Side-chain changes in a minibinder against a bacterial DUF4268 protein

The starting design is a 74-residue minibinder that lays a strand and a helix against its target, a bacterial DUF4268 domain-containing protein.

Target sequence: MPAGRLARRSDPHDWNRFDNYLKTHQGYLAHWERIGFLLEDALEWRFEEDWSRITIRGRLHFRGGYSIAVDKVLEVRSIRGRCEVRTKYYAYQALRTTPDEEVRRLFRYDNDHQYTREGHPDEHHKHIVDEAGQEHVIWVGRQNWPTLHKVIDELFTLALQLDGTLWQ

Starting binder sequence: MRRRSLIVKFKFPYFREGGRRRYRVTIIVFDPDTGEVVAVVPIEIDIDSEDGEGPLATSIFRIIESLLRALRRD

A model of the two together, with the target as the first chain:
């Protein structure tokens, strides 16, 4: 069952018009805000003078002390006066800050090259933290590369499991 | 730092008017070198538009390009 309601054949991480990218990005965040899970979008979009890339960095803050730290780089190209973007680098770190300000790592998705190893055909990995606090790195592959919306959906599901009174 | 850039925040409000959904996008532009807000630009964009050249992208790039040009001359 696809996240976001509609299965599409296009690769959401490949070249797309920036307008469509931004509408989709903001539309999903508005959805999570309307549901009441997303409380604050503190992402900052950095536009470089040479227009070669766009950097997105910051945090999304959610109900229950949950957050996602986002670090993303979009490549930019201009085709016939139209700006297109493609995701080059991403890191999504799911966290929970407790009332006593202790920060717990929950999971992370990234394409950081430092975790590329023999037997892992590409750089797309997930980091999972078990109950003992130990981190495990799992290859997920380019075919399972999540959108930010899917990462939020995973965090939402986890938050409901960990905090049965999240909406109380 | 020699390279100029702008930091943009998008607020994600939208509303329904006359049965159509619209973005009300507030663009807050910061100068990363000074840390000061250089512009706050409200834009209303029709969410339900299927035009691939949507006015949102065009407006944002034109505003950012104009601001970057202004900063470069200073």
């Amino acid at each position: 069952m696809p996240a976001g309601r509609l299965a599409r054949r296009s690769d959401p991480h490949d070249w797309n018009r920036f307008d469509n990218y931004l509408k989709t990005h903001q539309g999903y965040l508005a959805h999570w805000e309307r549901i009441g899970f997303l409380l604050e979008d503190a992402l900052e979009w950095r536009f470089e003078e040479d227009w070669s890339r766009i950097t997105i960095r910051g945090r999304l803050h959610f109900r229950g002390g949950y957050s996602i730290a986002v670090d993303k780089v979009l490549e930019v190209r201009s085709i016939r006066g139209r700006c297109e973007v493609r995701t080059k680098y991403y890191a999504y770190q799911a966290l929970r800050t407790t009332p006593d300000e202790e920060v717990r790592r929950l999971f992370r998705y990234d394409n950081d090259h430092q975790y590329t190893r023999e037997g892992h055909p590409d750089e797309h990995h997930k980091h999972i933290v078990d109950e003992a606090g130990q981190e495990h790195v799992i290859w997920v592959g380019r075919q399972n590369w999540p959108t930010l919306h899917k990462v939020i959906d995973e965090l939402f599901t986890l938050a409901l499991q960990l905090d049965g009174t999240l909406w109380q | 730092m020699r390279r100029r850039s702008l930091i943009v925040k998008f607020k994600f409000p939208y509303f329904r008017e006359g049965g159509r959904r619209r973005y009300r996008v507030t663009i807050i532009v910061f100068d990363p070198d000074t840390g000061e807000v250089v512009a706050v630009v409200p834009i209303e964009i029709d969410i339900d538009s299927e035009d691939g050249e949507g006015p949102l992208a065009t407006s944002i790039f034109r505003i950012i390009e104009s601001l970057l040009r202004a900063l470069r001359r200073d």

All structures and outcomes here are computed predictions, with nothing measured in an experiment. The binder's first strand pairs with a target strand, its L6 and V8 making backbone hydrogen bonds to target F47 and W45. Farther along, binder F10 and F12 reach target helix residues L22 and E33. The binder's helix sets F61 and I64 against an aromatic patch that includes target F47 and W51. Each step alters the reference, meaning the best design so far.

The first step changes A to Y at position 57 and E to D at position 65, both in the binder's helix. The result is far superior by the score and becomes the reference. Where alanine meets only target D19, tyrosine also covers L22 and K23. The glutamate at 65 only grazes target W51, whereas the shorter aspartate rests against it and forms a hydrogen bond. Either change could account for the gain.

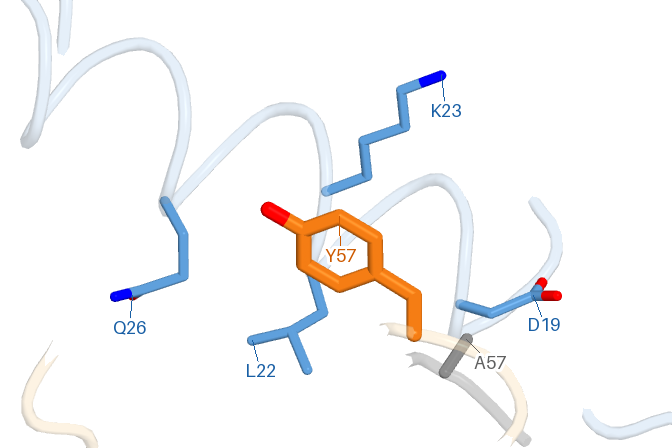
A to Y at position 57 beside target D19, L22, K23 and Q26, with the old binder overlaid on the new pose, the old side chain gray, the new one orange and target residues blue. The close-ups each come from a single predicted structure, whose polar contacts are dashed; only those that persist from model to model count as bonds in the text.

Changing F to V at position 10, in the pairing strand, is expected to reduce affinity. Phenylalanine lies against target L22 and W45, while valine keeps no steady contact, probably because it is too short. F10 stays.

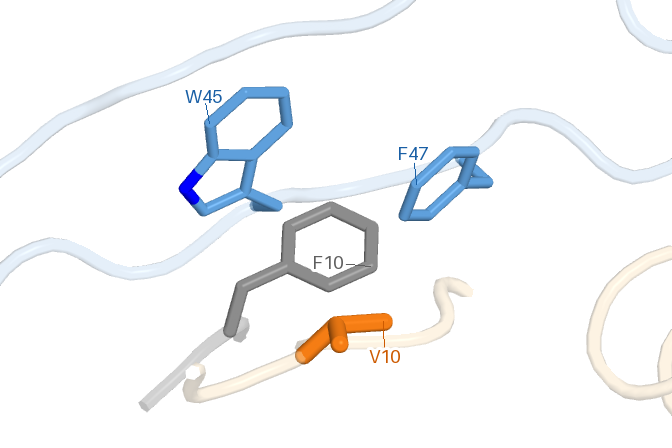
F to V at position 10 with target W45 and F47, the old binder overlaid on the new pose.

The next step combines S to H at position 5 with D to F at position 65. This variant is less likely to bind, by the model, and is dropped. On the strand, histidine still touches target R46 but loses serine's hydrogen bond to it and the contact with E48. On the helix, phenylalanine meets target W51 without aspartate's hydrogen bond. Either polar loss may contribute.

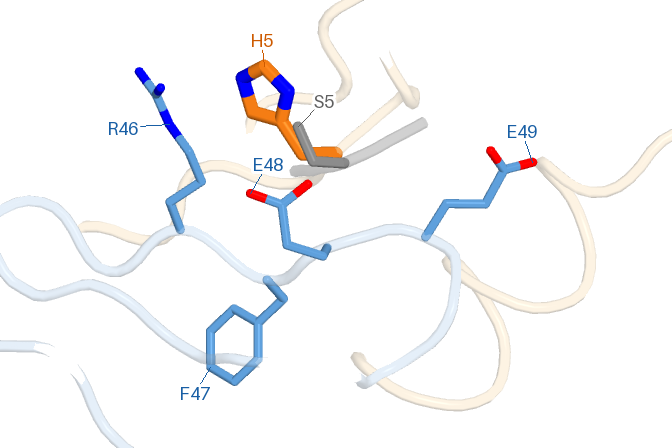
S to H at position 5, shown with target R46, F47, E48 and E49.

P to E at position 32, in a binder loop, is computed to be favorable and is carried forward. Proline only brushes target R46, but glutamate forms a salt bridge with it. That pairing apparently outweighs both the nearby negative charge of target E48 and the loss of binder S5's hydrogen bond to R46.

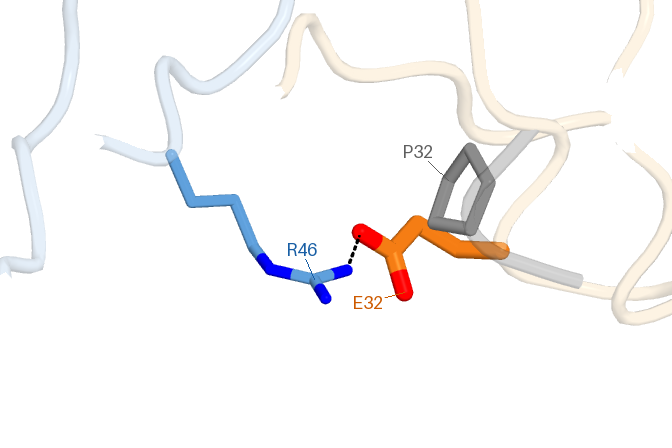
P to E at position 32 beside target R46, the old binder overlaid on the new pose.

Y to F at position 57 is expected to enhance affinity and joins the reference. The ring keeps its contacts with target L22, K23 and Q26 and gives up D19. Since only the hydroxyl is removed, the site seems to value the nonpolar ring, and the polar tip may cost more to shield from water than it returns.

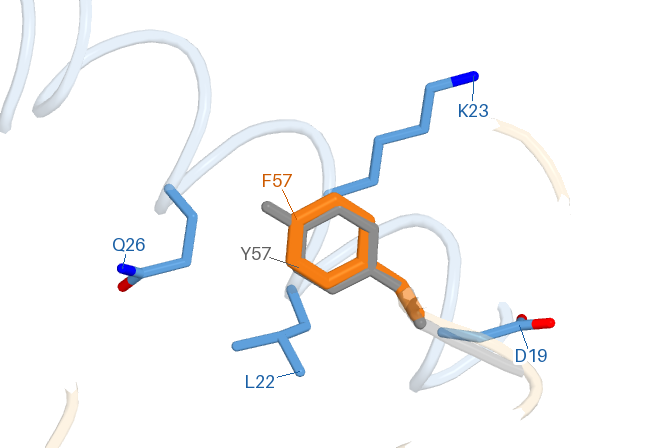
Y to F at position 57 among target D19, L22, K23 and Q26.

With L to I at position 6, the design is expected to be a much weaker binder, so leucine remains. The backbone hydrogen bond to target F47 survives, but the side-chain packing that leucine has against F47 in the reference disappears. Isoleucine branches closer to the backbone, which may put its bulk in the wrong place.

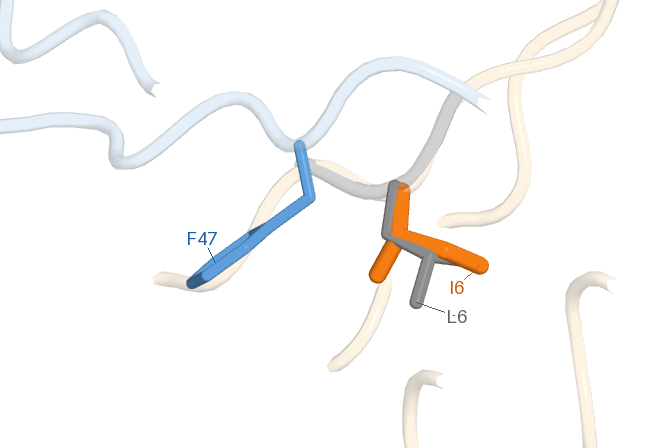
L to I at position 6 next to target F47.

V to I at position 8, on the same strand, is far inferior by the score and is set aside. Both residues hydrogen-bond through the backbone to target W45 and lean on F47, and binder I64 even gains contact with target F18. The contacts do not explain the decline.

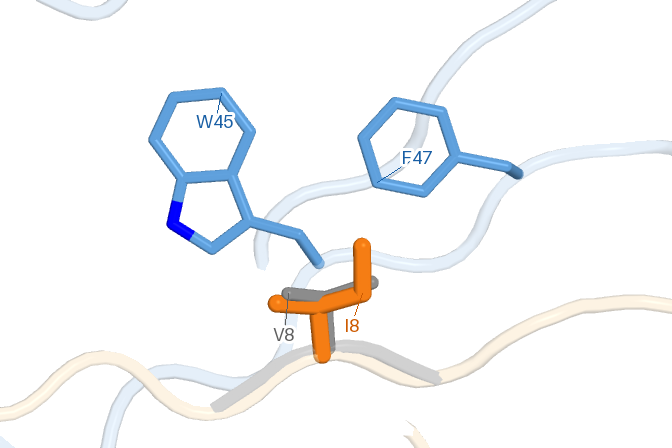
V to I at position 8 with target W45 and F47.

R to K at position 4, in the loop before the strand, is computed to be unfavorable, and the reference stands. The positive charge and the backbone hydrogen bond to target E49 both persist, leaving no evident cause.

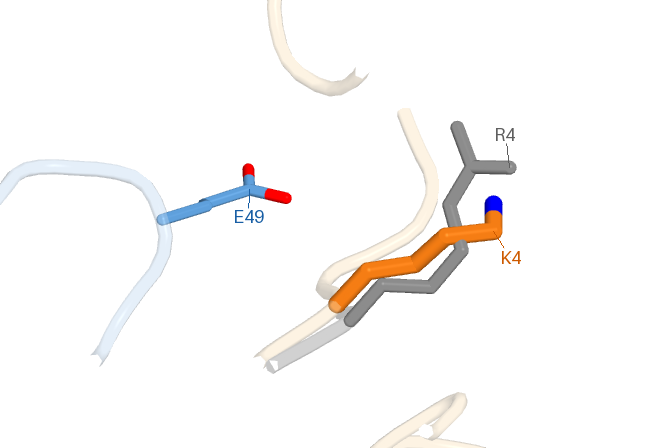
R to K at position 4 beside target E49.

F to Y at position 12 is expected to reduce affinity sharply and is not kept. In the reference, this strand phenylalanine nestles against target L29, E33 and D41, but tyrosine holds no lasting contact. A hydroxyl fixed at the tip of a rigid ring may simply not fit there.

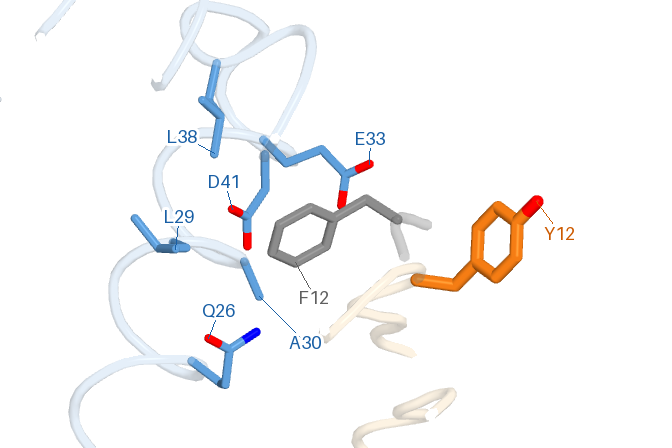
F to Y at position 12, shown with target Q26, L29, A30, E33, L38 and D41.

R to K at position 3 is computed to be about neutral, so arginine stays. In this loop, arginine skims target E49, and lysine skims E48 and E49. Either keeps a positive charge near these acidic residues.

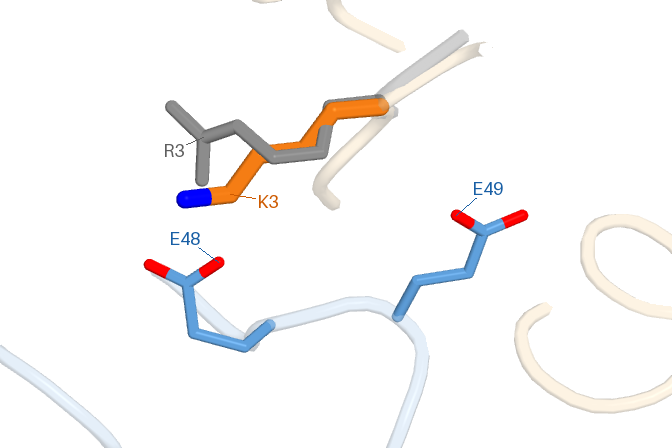
R to K at position 3 near target E48 and E49.

Another step joins L to I at position 6, V to I at position 8 and F to Y at position 57. The combination is much less likely to bind, by the model, and is discarded. Position 6 again loses its packing against target F47, and the ring at 57 trades target Q26 for D19. The result agrees with the separate comparisons at all three positions.

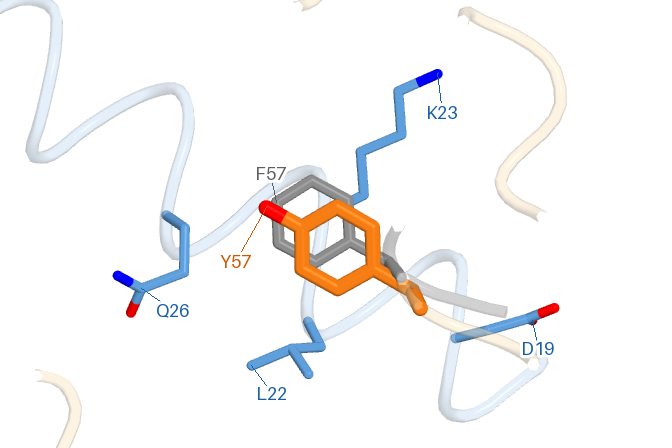
F to Y at position 57 with target D19, L22, K23 and Q26.

R to M at position 3 is far inferior by the score and is not adopted. Both side chains make only glancing contact with target E49, while elsewhere binder T58 loses a hydrogen bond to target D19. Because lysine is tolerated and uncharged methionine is not, attraction to the target's acidic loop may matter even without close contact.

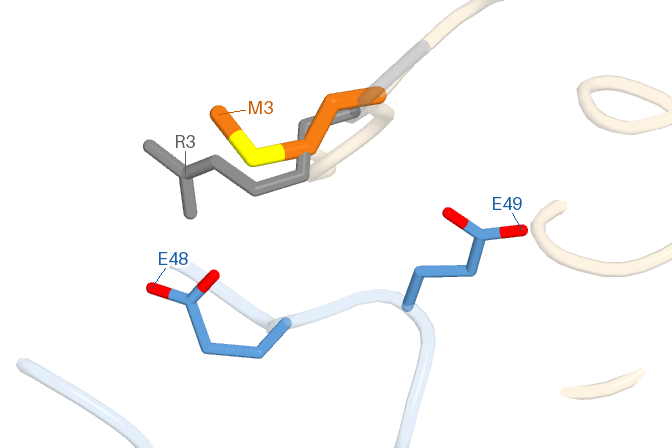
R to M at position 3 near target E48 and E49.

Pairing R to K at position 4 with E to I at position 53 is computed to be strongly unfavorable, and neither is retained. This time position 4 loses its backbone hydrogen bond to target E49. Position 53, in the helix, has no stable target contact in either form, so any effect it has is presumably indirect.

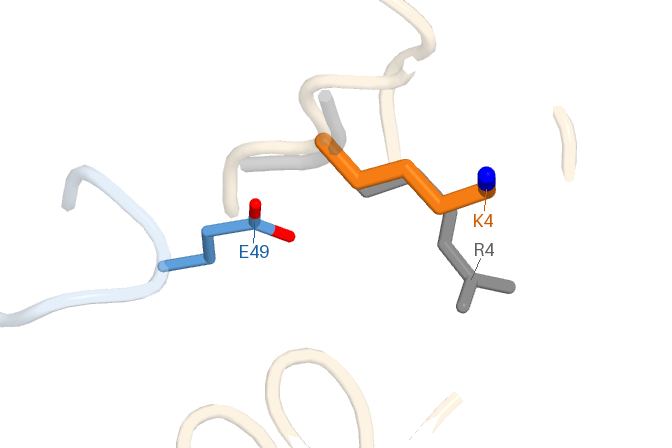
R to K at position 4, shown with target E49.

I to F at position 7 is expected to give a much weaker binder, so isoleucine is kept. It spans E44 and R46 on the target strand, whereas phenylalanine touches only R46. The branched side chain, well suited to strands in general, appears to fit this surface better than a ring.

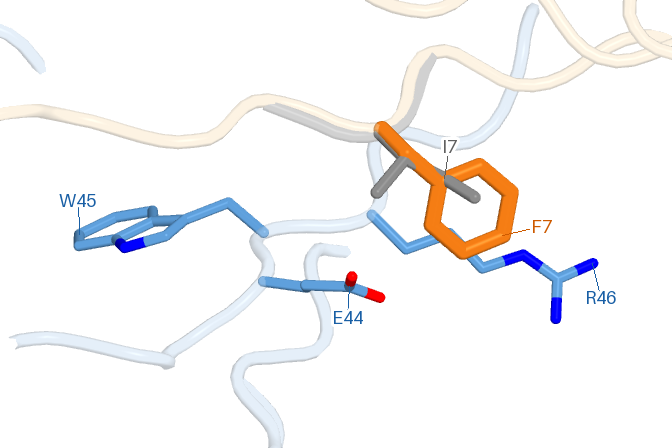
I to F at position 7 across from target E44, W45 and R46.

L to H at position 71, late in the helix, is expected to reduce affinity greatly and is rejected. Leucine rests on target E49, and histidine finds no steady partner. The salt bridge from binder K9 to target E44 also goes, as do contacts from binder Y23 and F57 to target Q26, suggesting a wider shift in the interface.

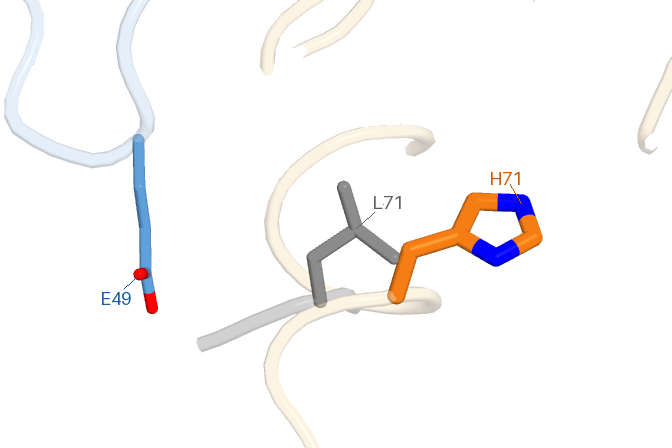
L to H at position 71 with target E49.

The next step changes V to I at position 8, F to R at position 12 and P to A at position 13. The result is superior by the score and becomes the reference. Like phenylalanine, arginine lies against target L29 and D41, but it adds salt bridges to E33 and D41, a hydrogen bond to Q26 and contact with A30. Binder I8 keeps valine's contacts, and position 13 has no steady contact before or after, though removing proline may ease the strand's geometry. Arginine is a plausible source of the gain, but no variant isolates it, and I8 is carried along despite its poor showing alone.

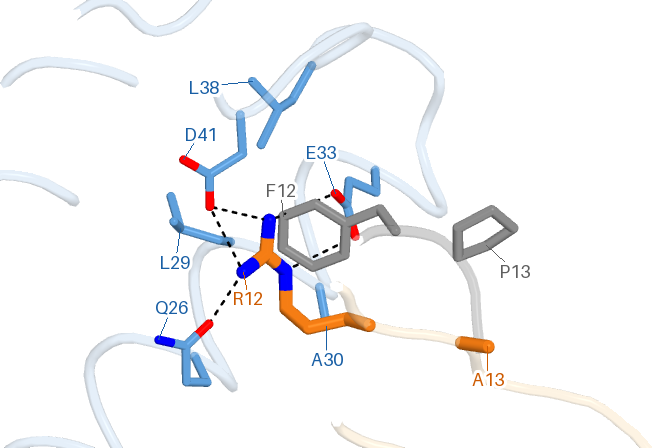
F to R at position 12 and P to A at position 13, with target Q26, L29, A30, E33, L38 and D41.

This reference is the best design overall, far superior to the start by the score and with a confidently predicted interface. It differs from the start in carrying I8, R12, A13, E32, F57 and D65.

Final binder sequence: MRRRSLIIKFKRAYFREGGRRRYRVTIIVFDEDTGEVVAVVPIEIDIDSEDGEGPLFTSIFRIIDSLLRALRRD

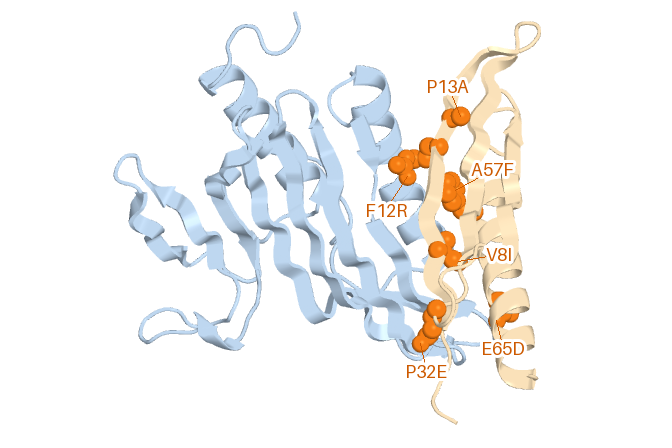
The whole final complex, with the target pale blue, the binder pale orange and side chains that differ from the start as orange spheres.

Against this target, the predictions favor a binder strand paired with target W45 and F47 and carrying closely fitted nonpolar side chains: leucine at 6, isoleucine at 7 and phenylalanine at 10. On the binder's helix they favor a plain aromatic ring at 57 against target L22, K23 and Q26, and leucine at 71. Binder F61 and I64, never varied, cover the aromatic patch. Around this core, the preferred designs offer complementary polar groups: a positive residue at 3 near target E49, arginine at 4, glutamate at 32 for target R46 and, with their companion changes, arginine at 12 for target E33 and D41 and aspartate at 65 for target W51.

The predictions disfavor shrinking binder position 10, adding a ring hydroxyl at 12 or 57, removing the charge at 3, and placing phenylalanine at 7 or histidine at 71. Even conservative changes call for care, since lysine at 4, isoleucine at 6 and isoleucine at 8 are each computed to be unfavorable when made alone.